User: The target is a polypeptide N-acetylgalactosaminyltransferase from Chromadorea.

Target sequence: MKEVAFDQDKFYPAVEPPDEANGELKNMAAKKCVDTQFKGGSERFELRKCISEDASGGGEQNLRLSFWQDIRPKTRTMCFDVSTSTVRAPVVLFGCHGMKGNQEFRYRMSTKQLFHPVSNQCMDCDPERGEIFMNPCDHSKLSQKWEWQNLNEDVIRERHHKEVDL

Starting nanobody, numbered sequentially: QVQLVESGGGLVQPGGSLRLSCVDSRSISRYPEVNWYRQAPGKERELVAALDNGGYTGYADSVKGRFTISRDNAKNTVYLQMRDLKPEDTAVYYCNLVGYSPREDSPWGQGTQVTVSS

Modelled complex:
């Protein structure tokens, strides 16, 4: 019978390491949220009015800054990806690979910037057009300041304890 | 090289249905996302439907409730079921596969024409 089919791994799946942040990602200049709704892979996505009431479930604004250092919509297997280091480089979606590189982002709590190490740039926006892109980091620019709905500060400090720019 | 072949288009009356197919010579199960786009004369190509490998589906507002994207990995085929077709759905329809990086080949095929008219 019975317990031969018992598989402890299937009943007690490994706990995934916690996200560094999740929920809405709001730009402080635009006062709007990142929304990946209805953008296919390789397409740019934009800022839209925040869905602050998501009792019906967060759509495309419920994001995760994951253990793999990527940003992904909670409901998708696609990740934010920056493949060039040019000024105003686009931010698009590609399949999550978990190997950092073009998909690695660091949230700098002190400056509220989303830093992309490979391109040495920070996530920025055009507040009026809702356009999202990368630019040289400038902590004086409000358009480069982002707030997570849920920020796991202790997780960030533990994982990035030895980094100068925390 | 990825070779995408779309089929299933045709002439249909308003209110009618069509099912588009897209066959890839390589395994579609290796791609994290599959999409359908359309392009009407004089207009830019627009995303119509998206399906990722985690079960997400997305649709343009103009087609929500009428179109359904799906895939059959065993047949290496992506489908777009279109119901309650309208004249504004007239376009060439293209499928597209999205990989893990820009370096992966994702060429456009010739597309399949859908014409909705009385």
């Amino acid at each position: 019978m019975k317990e031969v089919a018992f598989d402890q791994d299937k009943f007690y799946p490994a706990v995934e390491p916690p996200d560094e942040a999740n929920g809405e990602l709001k730009n402080m200049a635009a006062k709007k949220c990142v929304d990946t709704q209805f953008k296919g892979g390789s397409e740019r996505f934009e800022l839209r009015k925040c869905i602050s009431e998501d009792a019906s479930g967060g759509g495309e604004q419920n994001l995760r800054l994951s253990f793999w250092q990527d940003i992904r919509p909670k409901t998708r297997t696609m990740c934010f990806d920056v493949s060039t280091s040019t000024v105003r480089a686009p931010v698009v979606l590609f399949g999550c690979h978990g190997m950092k590189g073009n998909q690695e982002f660091r949230y700098r709590m002190s400056t509220k910037q989303l830093f992309h190490p490979v391109s040495n740039q920070c996530m920025d926006c055009d507040p009026e057009r809702g356009e999202i892109f990368m630019n040289p980091c400038d902590h004086s620019k409000l358009s480069q300041k982002w707030e997570w709905q849920n920020l796991n500060e202790d997780v960030i400090r533990e994982r990035h304890h030895k980094e100068v720019d925390l | 090289q990825v070779q995408l072949v779309e089929s299933g288009g045709g002439l249909v009356q308003p209110g009618g249905s069509l099912r588009l197919s897209c066959v890839d010579s390589r395994s579609i199960s290796r791609y994290p996302e599959v999409n359908w786009y359309r392009q009407a004369p004089g207009k830019e190509r627009e995303l119509v439907a998206a399906l990722d490998n985690g079960g997400y589906t997305g649709y343009a507002d103009s087609v929500k409730g009428r179109f359904t994207i799906s895939r059959d990995n065993a047949k290496n085929t992506v489908y777009l079921q279109m119901r309650d077709l309208k004249p504004e759905d007239t376009a060439v329809y293209y499928c597209n596969l999205v990989g893990y990086s820009p370096r992966e080949d994702s060429p456009w095929g010739q597309g399949t024409q859908v014409t909705v008219s009385s």

All structures and effects of sequence changes here are computed predictions, not measurements.

What happens with P32L and E33D together in CDR1?

Advisor: Predicted binding is greatly reduced. Originally, Pro32 rests on target Gly95, while Glu33 forms a salt bridge with target Arg76, hydrogen-bonds to the Gly41 backbone and touches Met78. The variant has no reliable placement. Aspartate keeps the charge but may be too short, although the leucine could also be responsible.

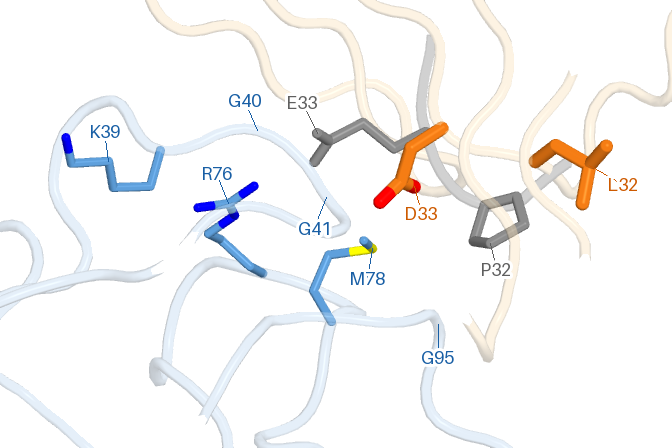
P32L and E33D overlaid on the earlier pose near target Gly41, Arg76 and Gly95, with old side chains gray, new ones orange and target residues blue. Here and below, any dashes link polar atoms that lie close in one sampled model; the description keeps to bonds found in a majority of the models.

User: What about Y56F with Y59F in CDR2?

Advisor: The pair sharply reduces predicted binding, leaving no dependable pose. In the incumbent, still the starting design, Tyr56 lies against target Arg76 and Tyr59 grazes target Phe38. Both rings remain, so at least one hydroxyl probably matters.

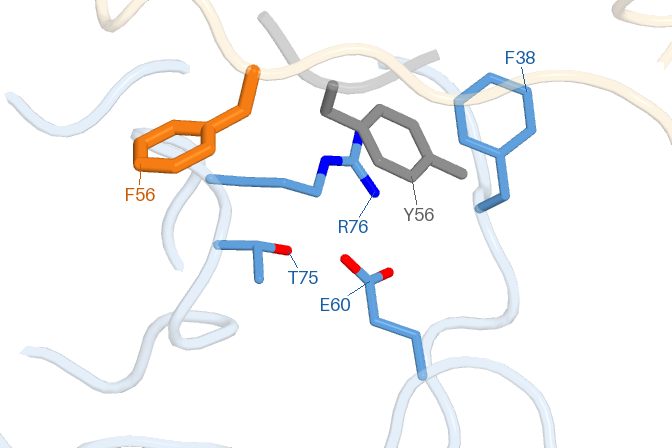
Y56F beside target Glu60, Thr75 and Arg76.

User: And Y56D alone?

Advisor: Predicted binding is again much reduced, and the placement is uncertain. Aspartate gives up the ring that lay on target Arg76. It might seem a good partner for arginine, but it is short, and nearby target Glu60 may repel it.

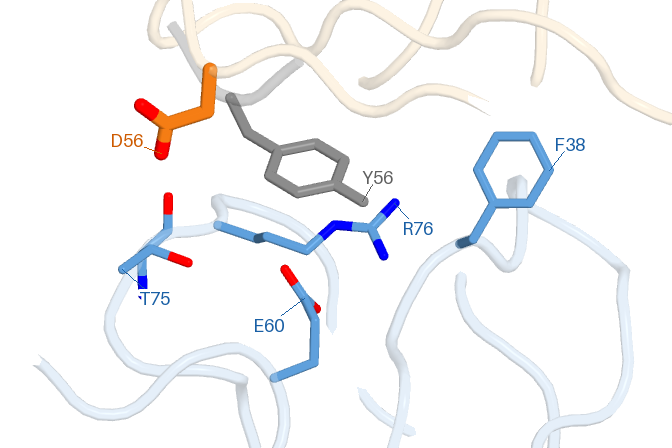
Y56D overlaid on the earlier pose near target Glu60 and Arg76.

User: How does P102F in CDR3 fare?

Advisor: It reduces predicted binding. Phenylalanine keeps proline's contacts with target Ser83 and Phe94 and adds Ser42. However, binder Val98 loses target Phe94, and binder Ala60 loses target Phe38, suggesting that the bulky ring disturbs the fit elsewhere.

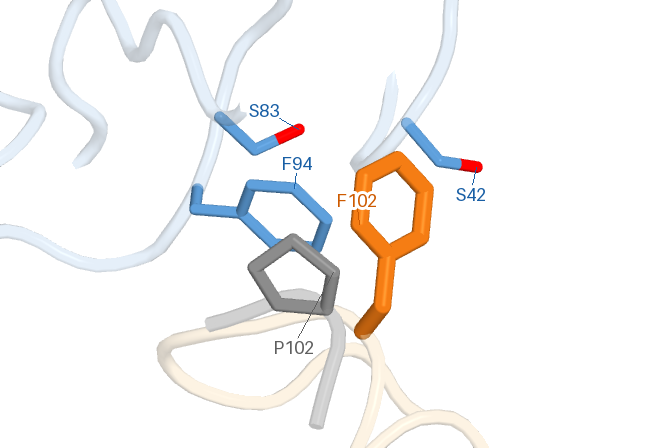
P102F with target Ser42, Ser83 and Phe94.

User: Suppose Y56Q is paired with S101G in CDR3?

Advisor: Predicted binding is essentially unchanged, so the incumbent stays. Gln56 trades the contact with target Arg76 for packing and a backbone hydrogen bond at target Thr75. Binder position 101 skims target Phe94 either way. Binder Ala50 gains contact with target Phe38, while binder Asn53 loses its bond to target Thr77 and binder Val98 leaves Phe94. These changes may cancel out.

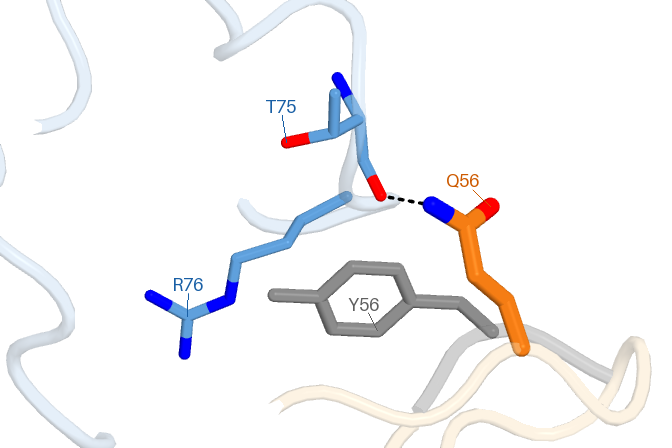
Y56Q by target Thr75 and Arg76, with the old binder overlaid on the new pose.

User: What does V98F do in CDR3?

Advisor: Predicted binding is heavily reduced, with no convincing pose. Valine fits against target Gly41 and Phe94, a space that probably cannot accommodate an aromatic ring.

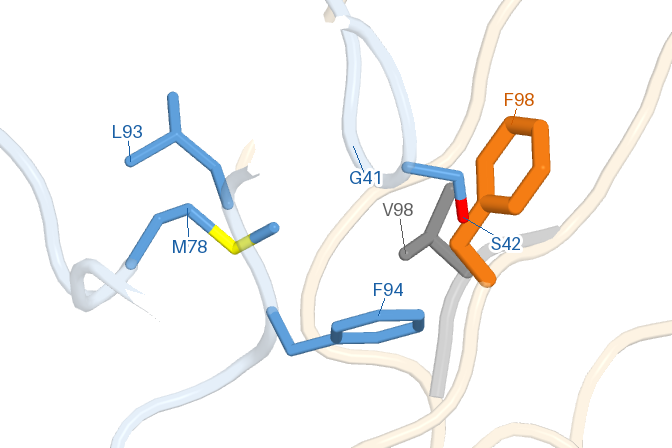
V98F overlaid on the earlier pose near target Gly41, Met78 and Phe94.

User: And A50V in CDR2?

Advisor: This improves predicted binding and becomes the incumbent. Alanine has no consistent target contact, whereas valine lightly touches target Phe38 and Arg76. Binder Asp52 also gains packing on target Thr77. The two extra methyl groups may fill a small gap and settle the loop.

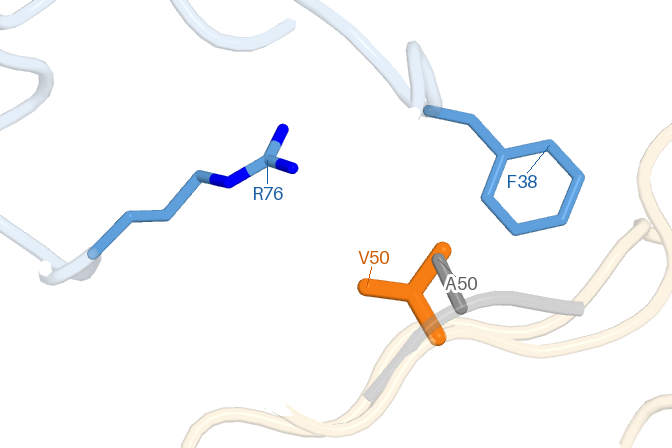
A50V with target Phe38 and Arg76.

User: With Val50 in place, what about G99T in CDR3?

Advisor: Predicted binding is much reduced. Gly99 makes a backbone-to-backbone hydrogen bond with target Gly95, but the threonine variant finds no reliable position. A branched side chain may obstruct that close approach or disfavor the backbone shape it requires.

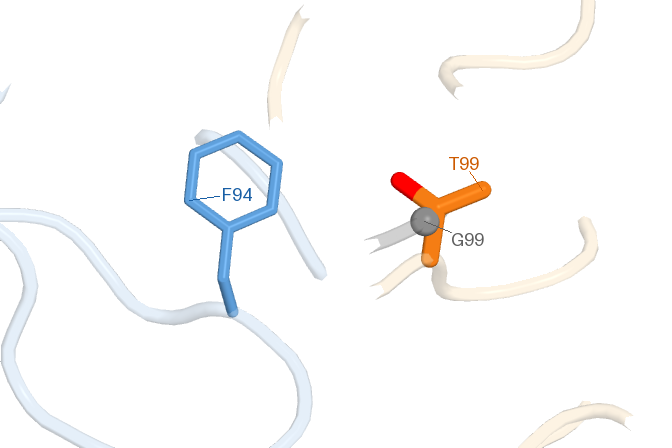
G99T near target Phe94.

User: How about D105S, further along CDR3?

Advisor: Predicted binding is improved, and Ser105 joins Val50 in the incumbent. Both aspartate and serine only brush target Phe94, and binder Pro102 loses its contact with target Ser83, so the contacts do not explain the gain. Removing a charge beside a nonpolar ring may help.

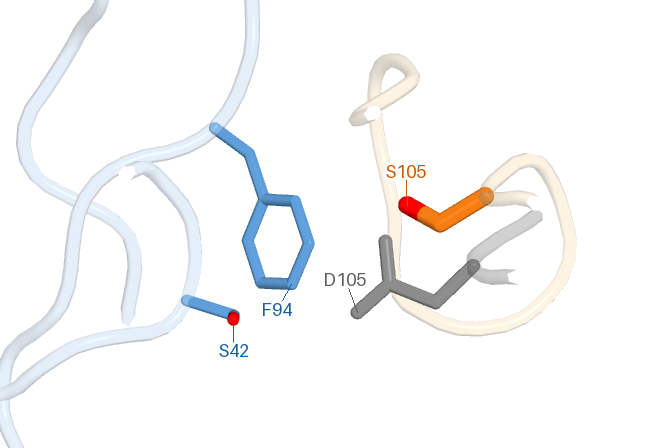
D105S near target Ser42 and Phe94.

User: What comes of G54I in CDR2?

Advisor: It greatly reduces predicted binding. Isoleucine presses on target Thr77, which glycine hardly reaches, and binder Val50 sits more firmly on target Phe38. But binder Asp52 loses its packing and both hydrogen bonds with Thr77. The added bulk seems to displace a more valuable polar attachment.

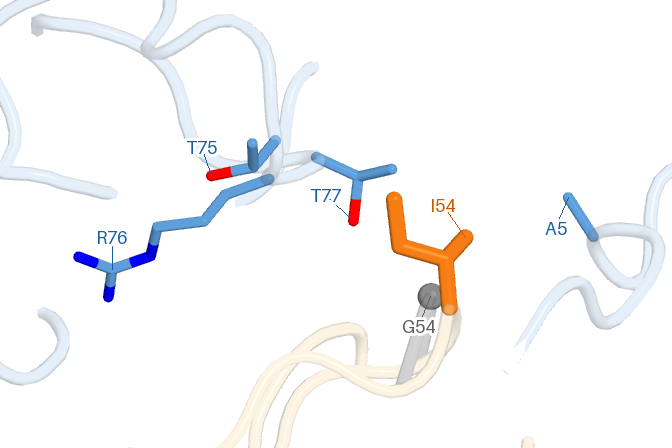
G54I with target Thr75, Arg76 and Thr77.

User: And P102M?

Advisor: Predicted binding stays about level, and the incumbent keeps proline. Methionine likewise rests on target Phe94, though binder Tyr56 stops packing against target Glu60. A flexible nonpolar chain apparently fits here more easily than phenylalanine's rigid ring.

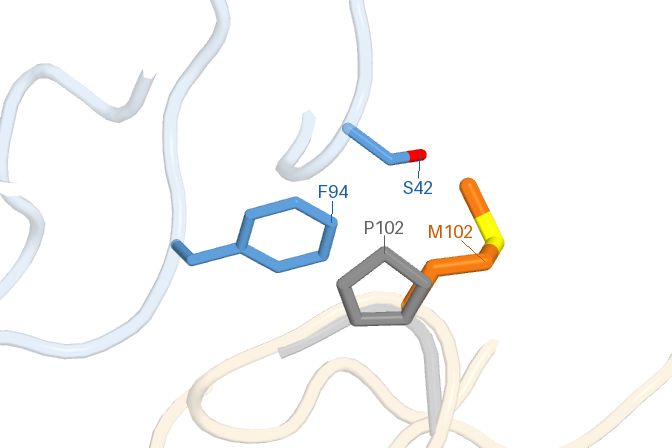
P102M beside target Ser42 and Phe94.

User: What happens with G99D?

Advisor: Predicted binding is steeply reduced, and no trustworthy pose emerges. With threonine faring similarly, the binder's backbone bond to target Gly95 plausibly depends on glycine's small size or flexibility.

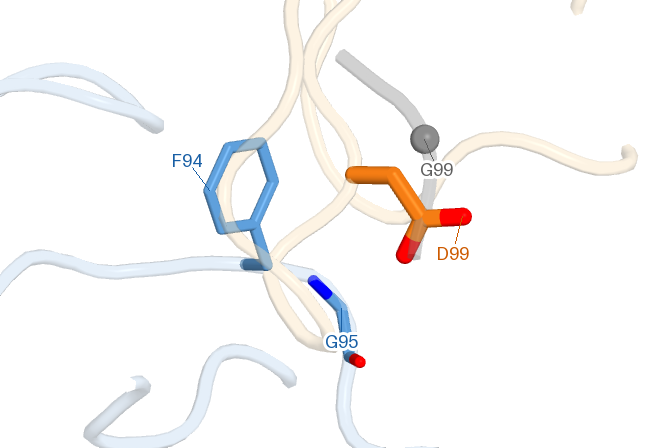
G99D overlaid on the earlier pose near target Phe94 and Gly95.

User: What about D52E in CDR2 with R103A in CDR3?

Advisor: Together they improve predicted binding, and both enter the incumbent. Asp52 packs against target Thr77 and hydrogen-bonds to its backbone and side chain. Glu52, one carbon longer, keeps both bonds, packs instead on target Arg76 and Met78, and adds a salt bridge to Arg76. Binder position 103 has no lasting target contact before or after. The contacts point toward glutamate, but neither swap appears alone, so the credit cannot be assigned.

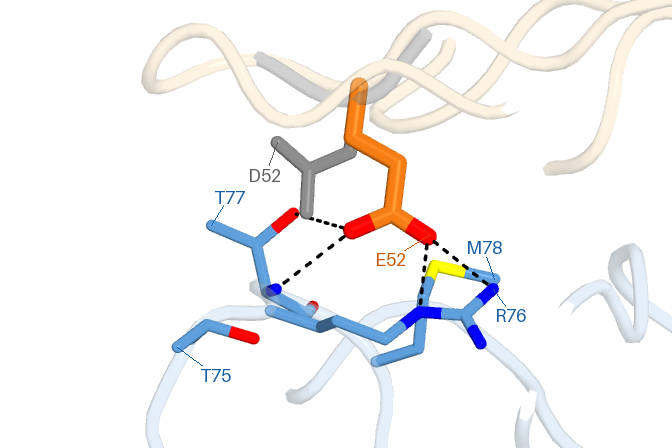
D52E with target Arg76, Thr77 and Met78.

User: How does E33D do when paired with Y100Q in CDR3?

Advisor: Predicted binding is greatly reduced, without a credible pose. In the incumbent, Glu33 engages target Gly40, Gly41, Arg76 and Met78, while Tyr100 lies across target Gly95, Cys96 and His97. The swaps shorten the acid and remove a broad ring. Both variants containing E33D fare badly, which casts suspicion on it without isolating it.

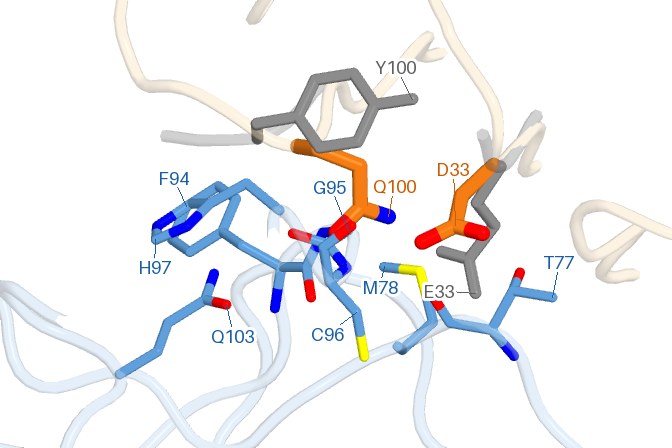
Y100Q and E33D overlaid on the earlier pose near target Met78, Gly95, Cys96 and His97.

User: And P102N?

Advisor: This swap leaves predicted binding much reduced. Proline packs on target Phe94, but asparagine scarcely meets it. The pose shifts, and binder Tyr56 loses its hydrogen bond to target Glu60. A polar amide seems a poor replacement for that nonpolar contact.

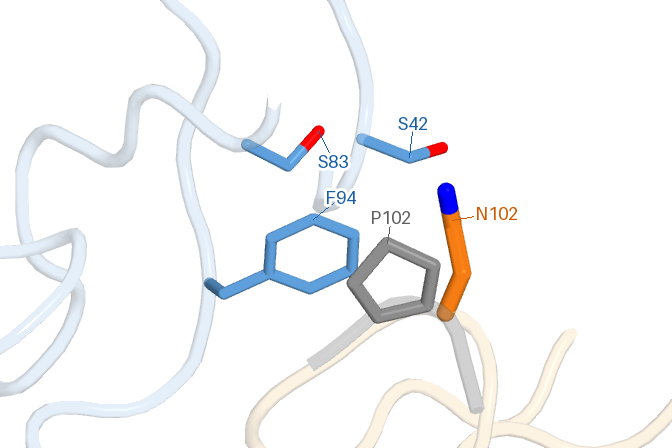
P102N with target Ser42, Ser83 and Phe94.

User: Which design comes out best, and what does this target want?

Advisor: The best carries A50V, D52E, R103A and D105S. Its predicted binding is greatly improved over the start, and its interface is confidently modelled.

Final sequence: QVQLVESGGGLVQPGGSLRLSCVDSRSISRYPEVNWYRQAPGKERELVAVLENGGYTGYADSVKGRFTISRDNAKNTVYLQMRDLKPEDTAVYYCNLVGYSPAESSPWGQGTQVTVSS

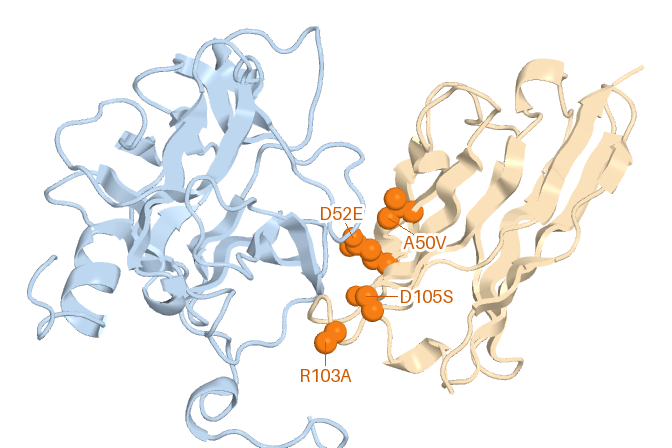
The final complex, with the target pale blue, the binder pale orange and side chains that differ from the start as orange spheres.

Around target Arg76 and Thr77, the predictions favor long acidic side chains, with binder Glu33 and Glu52 both forming salt bridges to Arg76. Binder Asn53 adds a bond to Thr77, and Val50 provides modest nonpolar bulk nearby. Binder position 56 appears to suit an uncharged hydrogen-bonding residue: tyrosine, or possibly glutamine.

Along target Phe94 to His97, they favor the binder's compact Val98, Gly99 for the backbone bond, and proline or methionine at 102, with neutral serine preferred to aspartate at 105. Binder Pro32 and Tyr100 also pack here, though neither is changed alone. The unaltered framework supplies Tyr37 against target Glu43, Leu47 against target Phe38 and Lys39, and Ala60 against Phe38.

In the binder, the predictions argue against bulk at 54 or 98, replacing Gly99, aspartate at 56, phenylalanine or asparagine at 102, and removing both hydroxyls at 56 and 59. Less certainly, they also disfavor shortening Glu33.